User: The target is elongation factor 1-beta from Candidatus Thermoplasmatota: MWICGTIGDIMGEVGITIKIMPEDMEIDLEELKKKIEEVVPERIKIMKTEVTPVAFGLKALLFDMIMQDESPDELIEKISDVEGVGRAEIEKVGRLL

The starting minibinder, 63 residues long, is: SMIERILRILQIQIRIVRRMIRFVRELRAREGSPIYDRIIRILKRIKKRLNRPFFYHFDLLMQ

In silico complex, binder last:
């Protein structure tokens, strides 16, 4: 498990930034962040999280992560299913080479 | 602007549904009837469907 993903994919790792919008402005972003961290698979490394104001009293969470060169669809679906998440979308993606 | 007014209305609607879910959860805790779980699932589905028009208009505003 670790060996296959770590050694074979060093040159194939992908950096991804996912932007998460809460469903309304009453949602505690620190609590939402913790809930999201719980659903991110252990194989995906969270490098940085930050909060950025957007509009309408809403703030977004930005998650910078490193994952294998695979579809991010499952990750986005897991994050989108967290209670309090209004929308999760890819902001940026690129190979780490 | 008209888009901002639409966004405000949708935010209010989403908030109302969240409060309805909270209320039904309290009823479930008191009475324990399985009907409340079904009501909560329906309300959660409604809330999810409000997200689409909200973010559609949000994206228009952010252009």
């Amino acid at each position: 498990m670790w060996i296959c993903g770590t050694i074979g994919d060093i040159m194939g790792e992908v950096g991804i930034t996912i932007k998460i919008m809460p469903e309304d402005m009453e949602i505690d972003l620190e609590e939402l962040k913790k809930k999201i961290e719980e659903v991110v698979p252990e194989r995906i490394k969270i490098m940085k999280t930050e909060v950025t104001p957007v509009a309408f009293g809403l703030k977004a969470l930005l998650f910078d992560m490193i994952m294998q060169d695979e579809s991010p669809d499952e990750l986005i679906e897991k994050i989108s299913d967290v209670e309090g998440v209004g929308r999760a979308e890819i902001e940026k993606v690129g190979r780490l080479l | 602007s008209m888009i901002e007014r639409i966004l405000r209305i949708l935010q209010i609607q989403i908030r109302i549904v969240r409060r309805m879910i909270r209320f039904v959860r309290e009823l479930r805790a008191r009475e324990g009837s399985p009907i409340y779980d079904r009501i909560i699932r329906i309300l959660k589905r409604i809330k999810k469907r409000l997200n689409r028009p909200f973010f559609y208009h949000f994206d228009l505003l952010m252009q």

Where do they meet?

Advisor: Two binder helices cover a largely hydrophobic target patch, including Met21, Val54, Ala55, Phe56 and Leu58, and an acidic target loop bearing Glu23, Asp24 and Glu26. All structures and binding changes here are computed predictions, not observations.

User: Binder Gln11, in helix 1, grazes target Met25, Phe56 and Leu58. How does Q11N change binding?

Advisor: It sharply erodes predicted binding. The mutant has no reliable pose, so contacts cannot explain why a shorter amide costs so much.

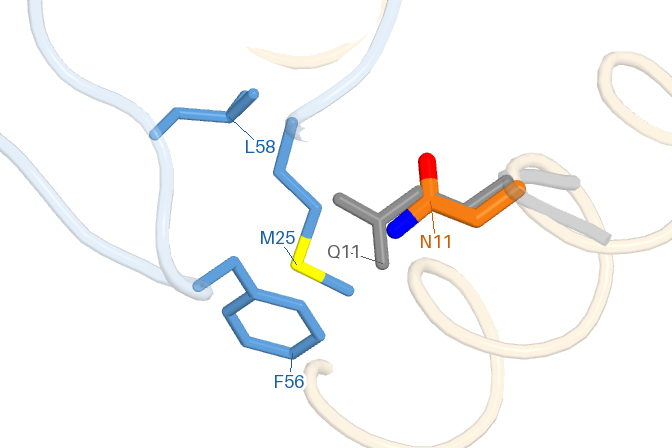
Q11N overlaid on the earlier pose near target Met25, Phe56 and Leu58, with the old side chain gray, the new orange and target residues blue. In every panel, a dashed line is a polar contact in that particular model; the discussion ignores those that don't recur across predictions.

User: Does Q11E, at the same spot, do anything?

Advisor: Yes, it greatly weakens modelled binding, leaving the pose uncertain. A negative charge may be unwelcome near the acidic loop.

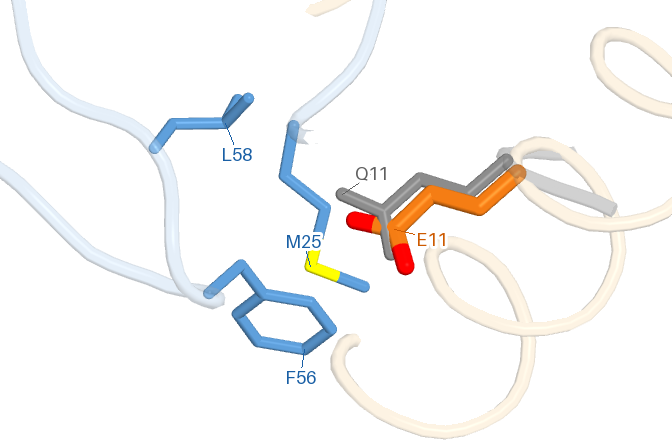
Q11E overlaid on the earlier pose near target Met25, Phe56 and Leu58.

User: Binder Arg15 and Lys48 form salt bridges with target Glu26 and Asp81, respectively. Does R15Q/K48E weaken or strengthen binding?

Advisor: It weakens predicted binding severely, with no dependable pose. Losing positive charge opposite acidic residues is a plausible cause, though neither substitution is isolated.

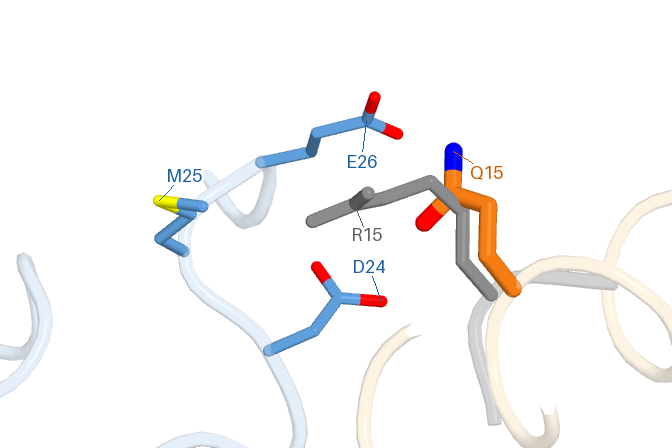
R15Q overlaid on the earlier pose near target Asp24, Met25 and Glu26.

User: Binder Arg25 pairs with target Glu83, and binder Lys47 with target Glu23. How does binding shift with R25K/K47H?

Advisor: It shifts downward in the prediction, and the placement is unclear. Lysine's shorter reach or histidine's mostly neutral ring could compromise a salt bridge.

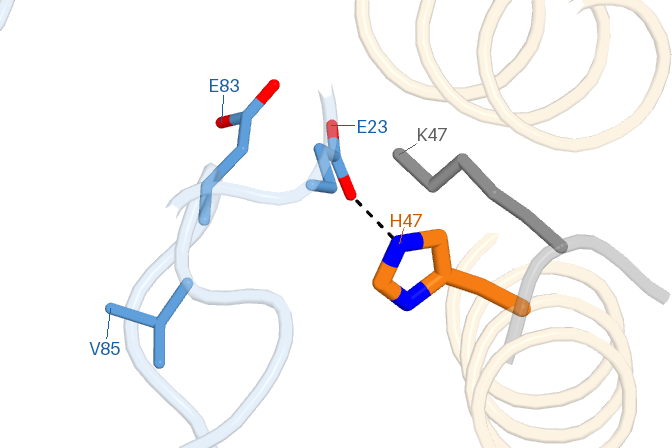
K47H near target Glu23, Glu83 and Val85.

User: In helix 1, Ile14 brushes target Glu23, while Arg18 lies against the acidic loop, bridging to target Asp24 and Glu26. What does I14M/R18Y do?

Advisor: It erodes computed binding. No trustworthy pose emerges, but tyrosine cannot replace arginine's charge, which may contribute.

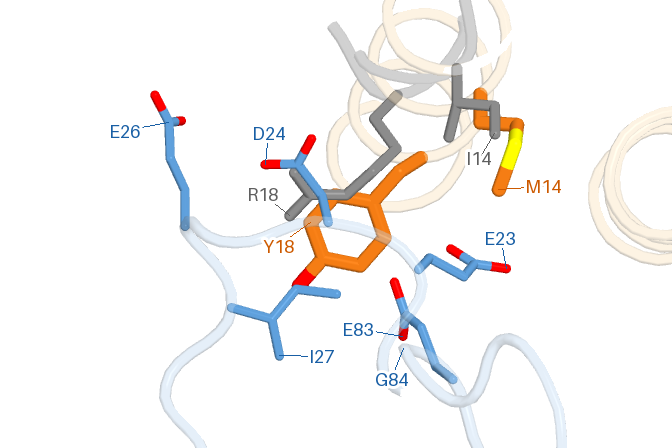
I14M/R18Y near target Glu23, Asp24, Glu26 and Ile27.

User: Binder Leu7 rests against target Phe56. Does L7K matter?

Advisor: Yes, predicted binding is far weaker, with no settled pose. A charged side chain probably makes a poor cover for that aromatic ring.

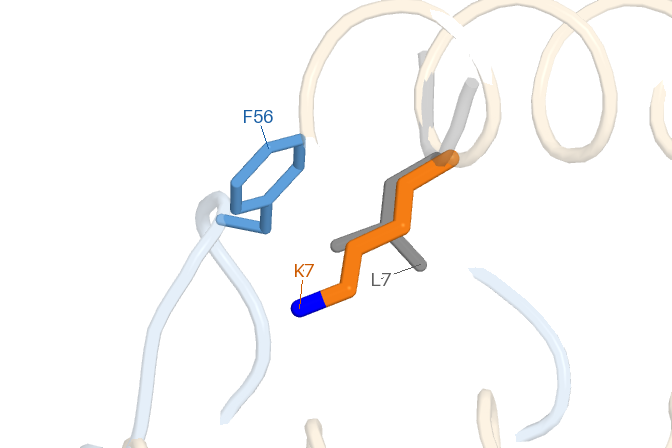
L7K overlaid on the earlier pose near target Phe56.

User: Asp59, in helix 2, forms a salt bridge with target Arg87. Does D59S weaken or strengthen binding?

Advisor: It greatly weakens modelled binding. The geometry is uncertain, but losing the charge pair is a likely reason.

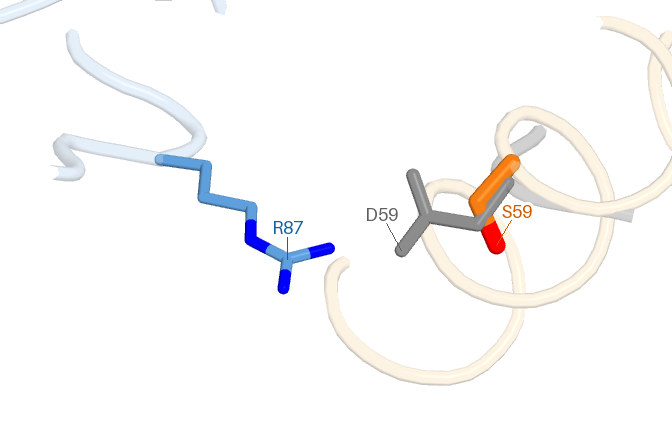
D59S near target Arg87.

User: Binder Phe58 sits against target Met21, Val54, Ala55 and Leu58. How does binding shift, if at all, with F58I?

Advisor: Predicted binding shifts sharply upward, making this the baseline. Ile58 packs against target Phe56, and binder Phe54 switches from target Leu58 to that same ring. Binder Asn51 gains a hydrogen bond to target Glu23, and binder Arg15 packs against target Asp24. The smaller side chain may let both helices settle better.

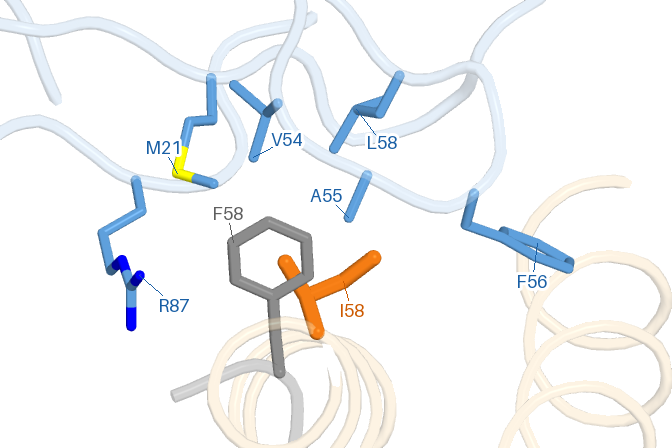
F58I near target Met21, Val54, Ala55, Phe56 and Leu58.

User: Binder Asp59 still pairs with target Arg87. How does D59W change binding?

Advisor: It erodes expected binding. Tryptophan finds no lasting partner, and the new contacts of binder Asn51 and Phe54 disappear. Since small and large replacements both lose, the charge probably matters.

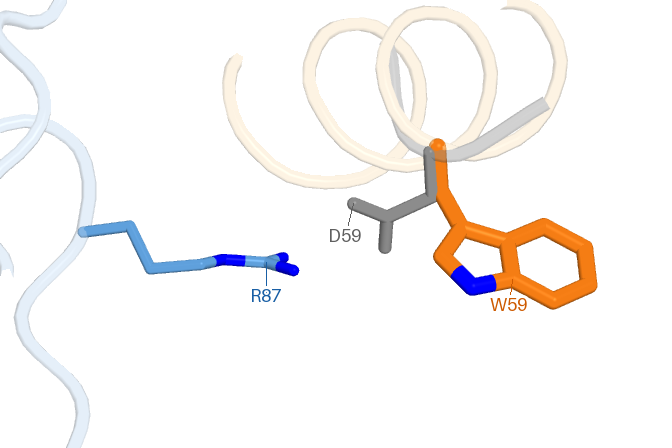
D59W near target Arg87.

User: Met62, near the end of helix 2, contacts target Val54. Does M62A do anything?

Advisor: Yes, it strengthens predicted binding and becomes the baseline. Ala62 only skims target Val54 and Ala55, while binder Leu61 gains packing against target Phe56. Some contacts with the acidic loop go, including binder Asn51's hydrogen bond. Less bulk may help the helix end fit.

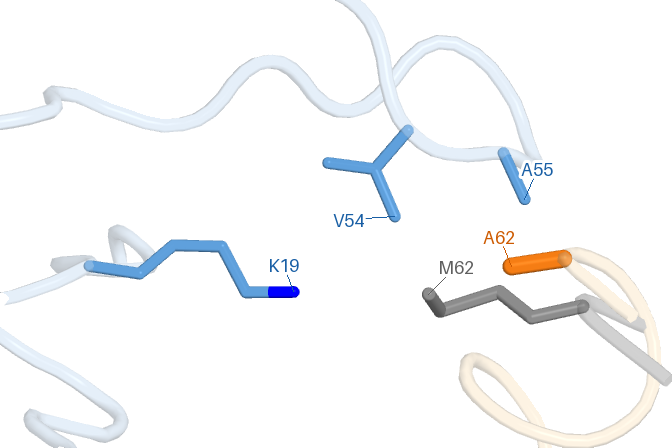
M62A near target Lys19, Val54 and Ala55.

User: Binder Phe55 covers target Met21, Leu58, Gly86 and Arg87. Does F55L/A62I, which also replaces that alanine, weaken or strengthen binding?

Advisor: It weakens computed binding. Leu55 keeps only target Met21 and Gly86, while Ile62 reaches target Val54. Binder Gln11 gains loop contacts, but binder Arg15 loses a salt bridge to target Asp24. Either the missing ring or the restored bulk could be responsible.

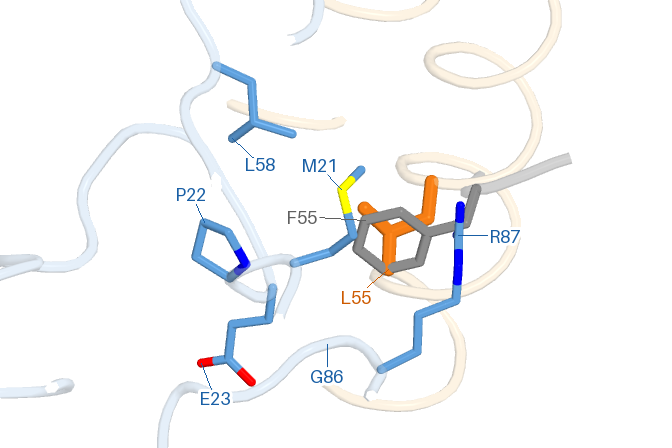
F55L near target Met21, Leu58, Gly86 and Arg87.

User: Binder Leu7 contacts target Phe56, and binder Ala62 hardly reaches target Val54. Which way does L7I/A62N shift binding?

Advisor: Downward, in the prediction. Ile7 retains its contact and Asn62 packs against target Val54, but binder Ile58 loses target Phe56. That fits a preference for a small residue at 62 without proving it.

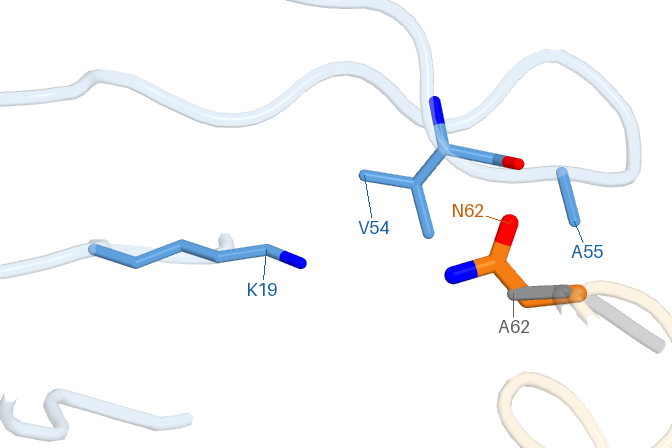
A62N near target Lys19, Val54 and Ala55.

User: Pro53, in helix 2, has no consistent target contact. How does P53I change binding?

Advisor: It leaves predicted binding about as is, and the baseline stays. Isoleucine finds no partner either, which probably explains the indifference.

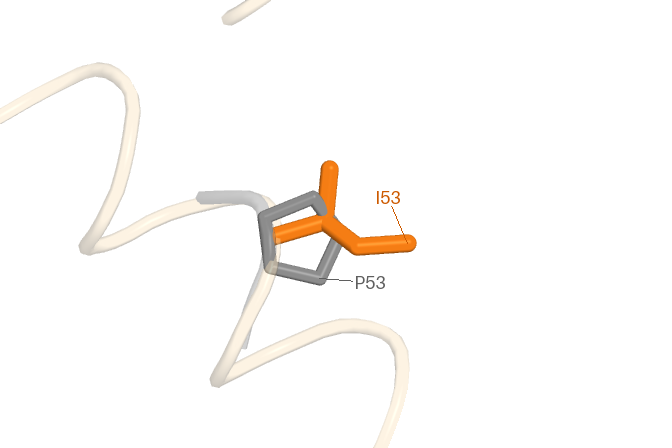
P53I, with no target residue close enough to draw.

User: Binder Glu4 lies against target Phe56, and binder Gln11 lightly touches target Asp24, Met25 and Phe56. Does E4M/Q11W have any effect?

Advisor: Yes, modelled binding is far weaker. Met4 keeps its contact, while Trp11 packs against target Asp24, Met25 and Phe56 and hydrogen-bonds to the aspartate. These added contacts do not explain the loss.

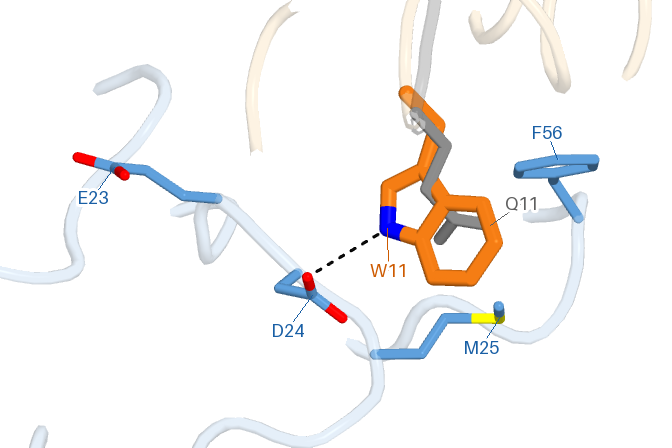
Q11W near target Asp24, Met25 and Phe56.

User: Binder Leu7 and Phe54 both touch target Phe56. Does L7R/F54I weaken or strengthen binding?

Advisor: It weakens predicted binding drastically, leaving no credible pose. As with L7K, charge beside the ring may hurt, though F54I could contribute too.

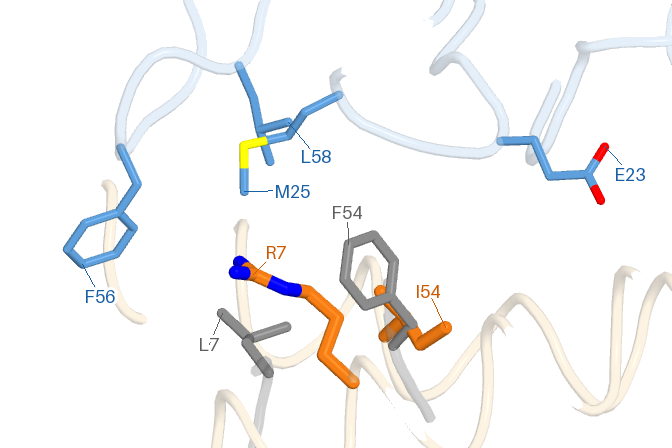
L7R/F54I overlaid on the earlier pose near target Met25, Phe56 and Leu58.

User: Binder Arg5 has no stable target contact, and binder Asn51 now just grazes target Glu23 and Gly86. How does binding shift with R5K/N51L?

Advisor: Computed binding shifts upward, and this mutant becomes the baseline. Leu51 packs against target Glu23, binder Arg15 gains packing against target Asp24 and Glu26, and Lys5 remains unengaged. Leucine may suit glutamate's nonpolar stem, but the credit belongs to the pair.

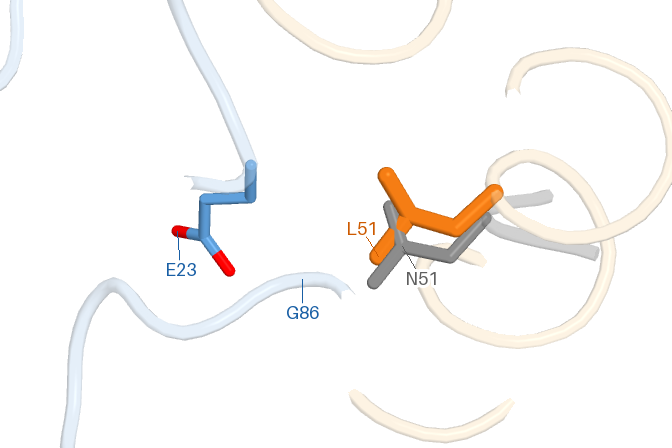
N51L near target Glu23 and Gly86.

User: Binder Ile58 contacts target Phe56 and Leu58, and binder Leu61 contacts target Ala55 and Phe56. What does I58F/L61Y do?

Advisor: It heavily erodes predicted binding. Phe58 touches more of the hydrophobic patch and Tyr61 keeps target Phe56, but binder Phe54 loses that ring and binder Arg25 loses its bridge to target Glu83. Larger side chains may displace the helices, consistent with the F58I result.

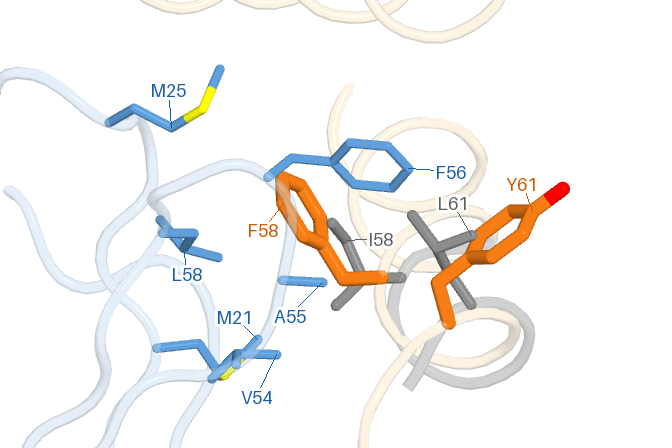
I58F/L61Y near target Met25, Val54, Ala55, Phe56 and Leu58.

User: Binder Lys47 and Leu51 both lean on target Glu23, the lysine forming a salt bridge. Does K47Y/L51N affect binding?

Advisor: Yes, it greatly weakens expected binding. Tyr47 hydrogen-bonds to target Glu23 and Asn51 to the backbone of target Gly86, while binder Arg25 loses its salt bridge and binder Arg15 its loop packing. The hydrogen bonds apparently cannot make up for the lost charge pairs and packing.

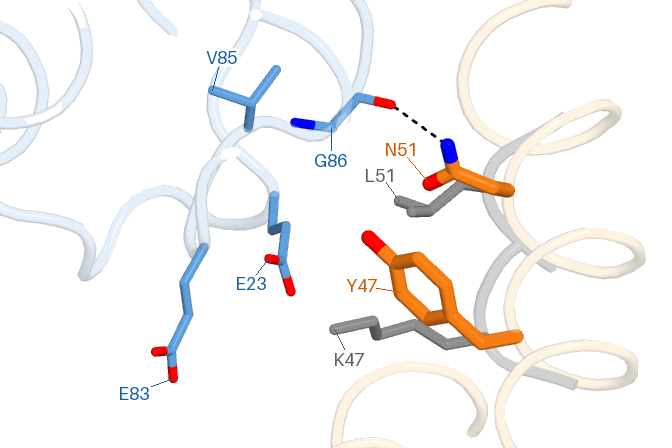
K47Y/L51N near target Glu23, Glu83 and Gly86.

User: Which design comes out best?

Advisor: The one carrying R5K/N51L/F58I/M62A, predicted to bind far better than the start and with a confidently modelled interface: SMIEKILRILQIQIRIVRRMIRFVRELRAREGSPIYDRIIRILKRIKKRLLRPFFYHIDLLAQ

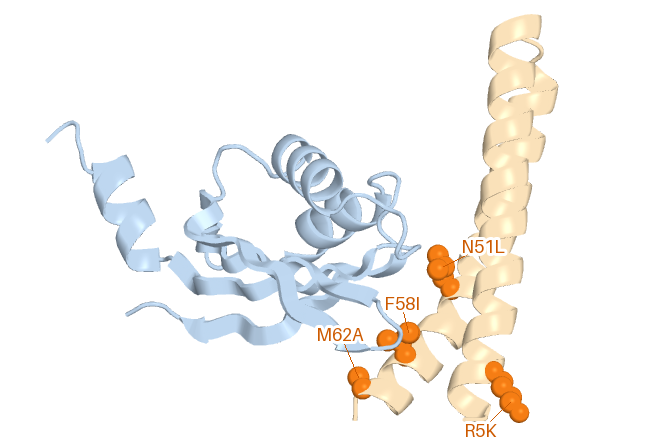
The final complex, with the target pale blue, the binder pale orange and side chains changed from the start as orange spheres.

User: What does this target want from a binder?

Advisor: The predictions favor hydrophobic side chains around target Phe56, supplied by binder Leu7, Phe54, Ile58 and Leu61, with binder Phe55 spreading its ring over target Met21, Leu58, Gly86 and Arg87. Fit seems to matter more than bulk: isoleucine beats phenylalanine at binder position 58, and alanine beats methionine at 62.

They also favor complementary charges. Binder Arg15, Arg18 and Lys47 meet the acidic loop, with binder Leu51 packed alongside. Binder Arg25 pairs with target Glu83, and binder Asp59 with target Arg87.

The predictions argue against removing those charges, putting a positive charge at binder position 7, enlarging 58 or 62, or replacing binder Gln11, which appears sensitive despite its light contacts.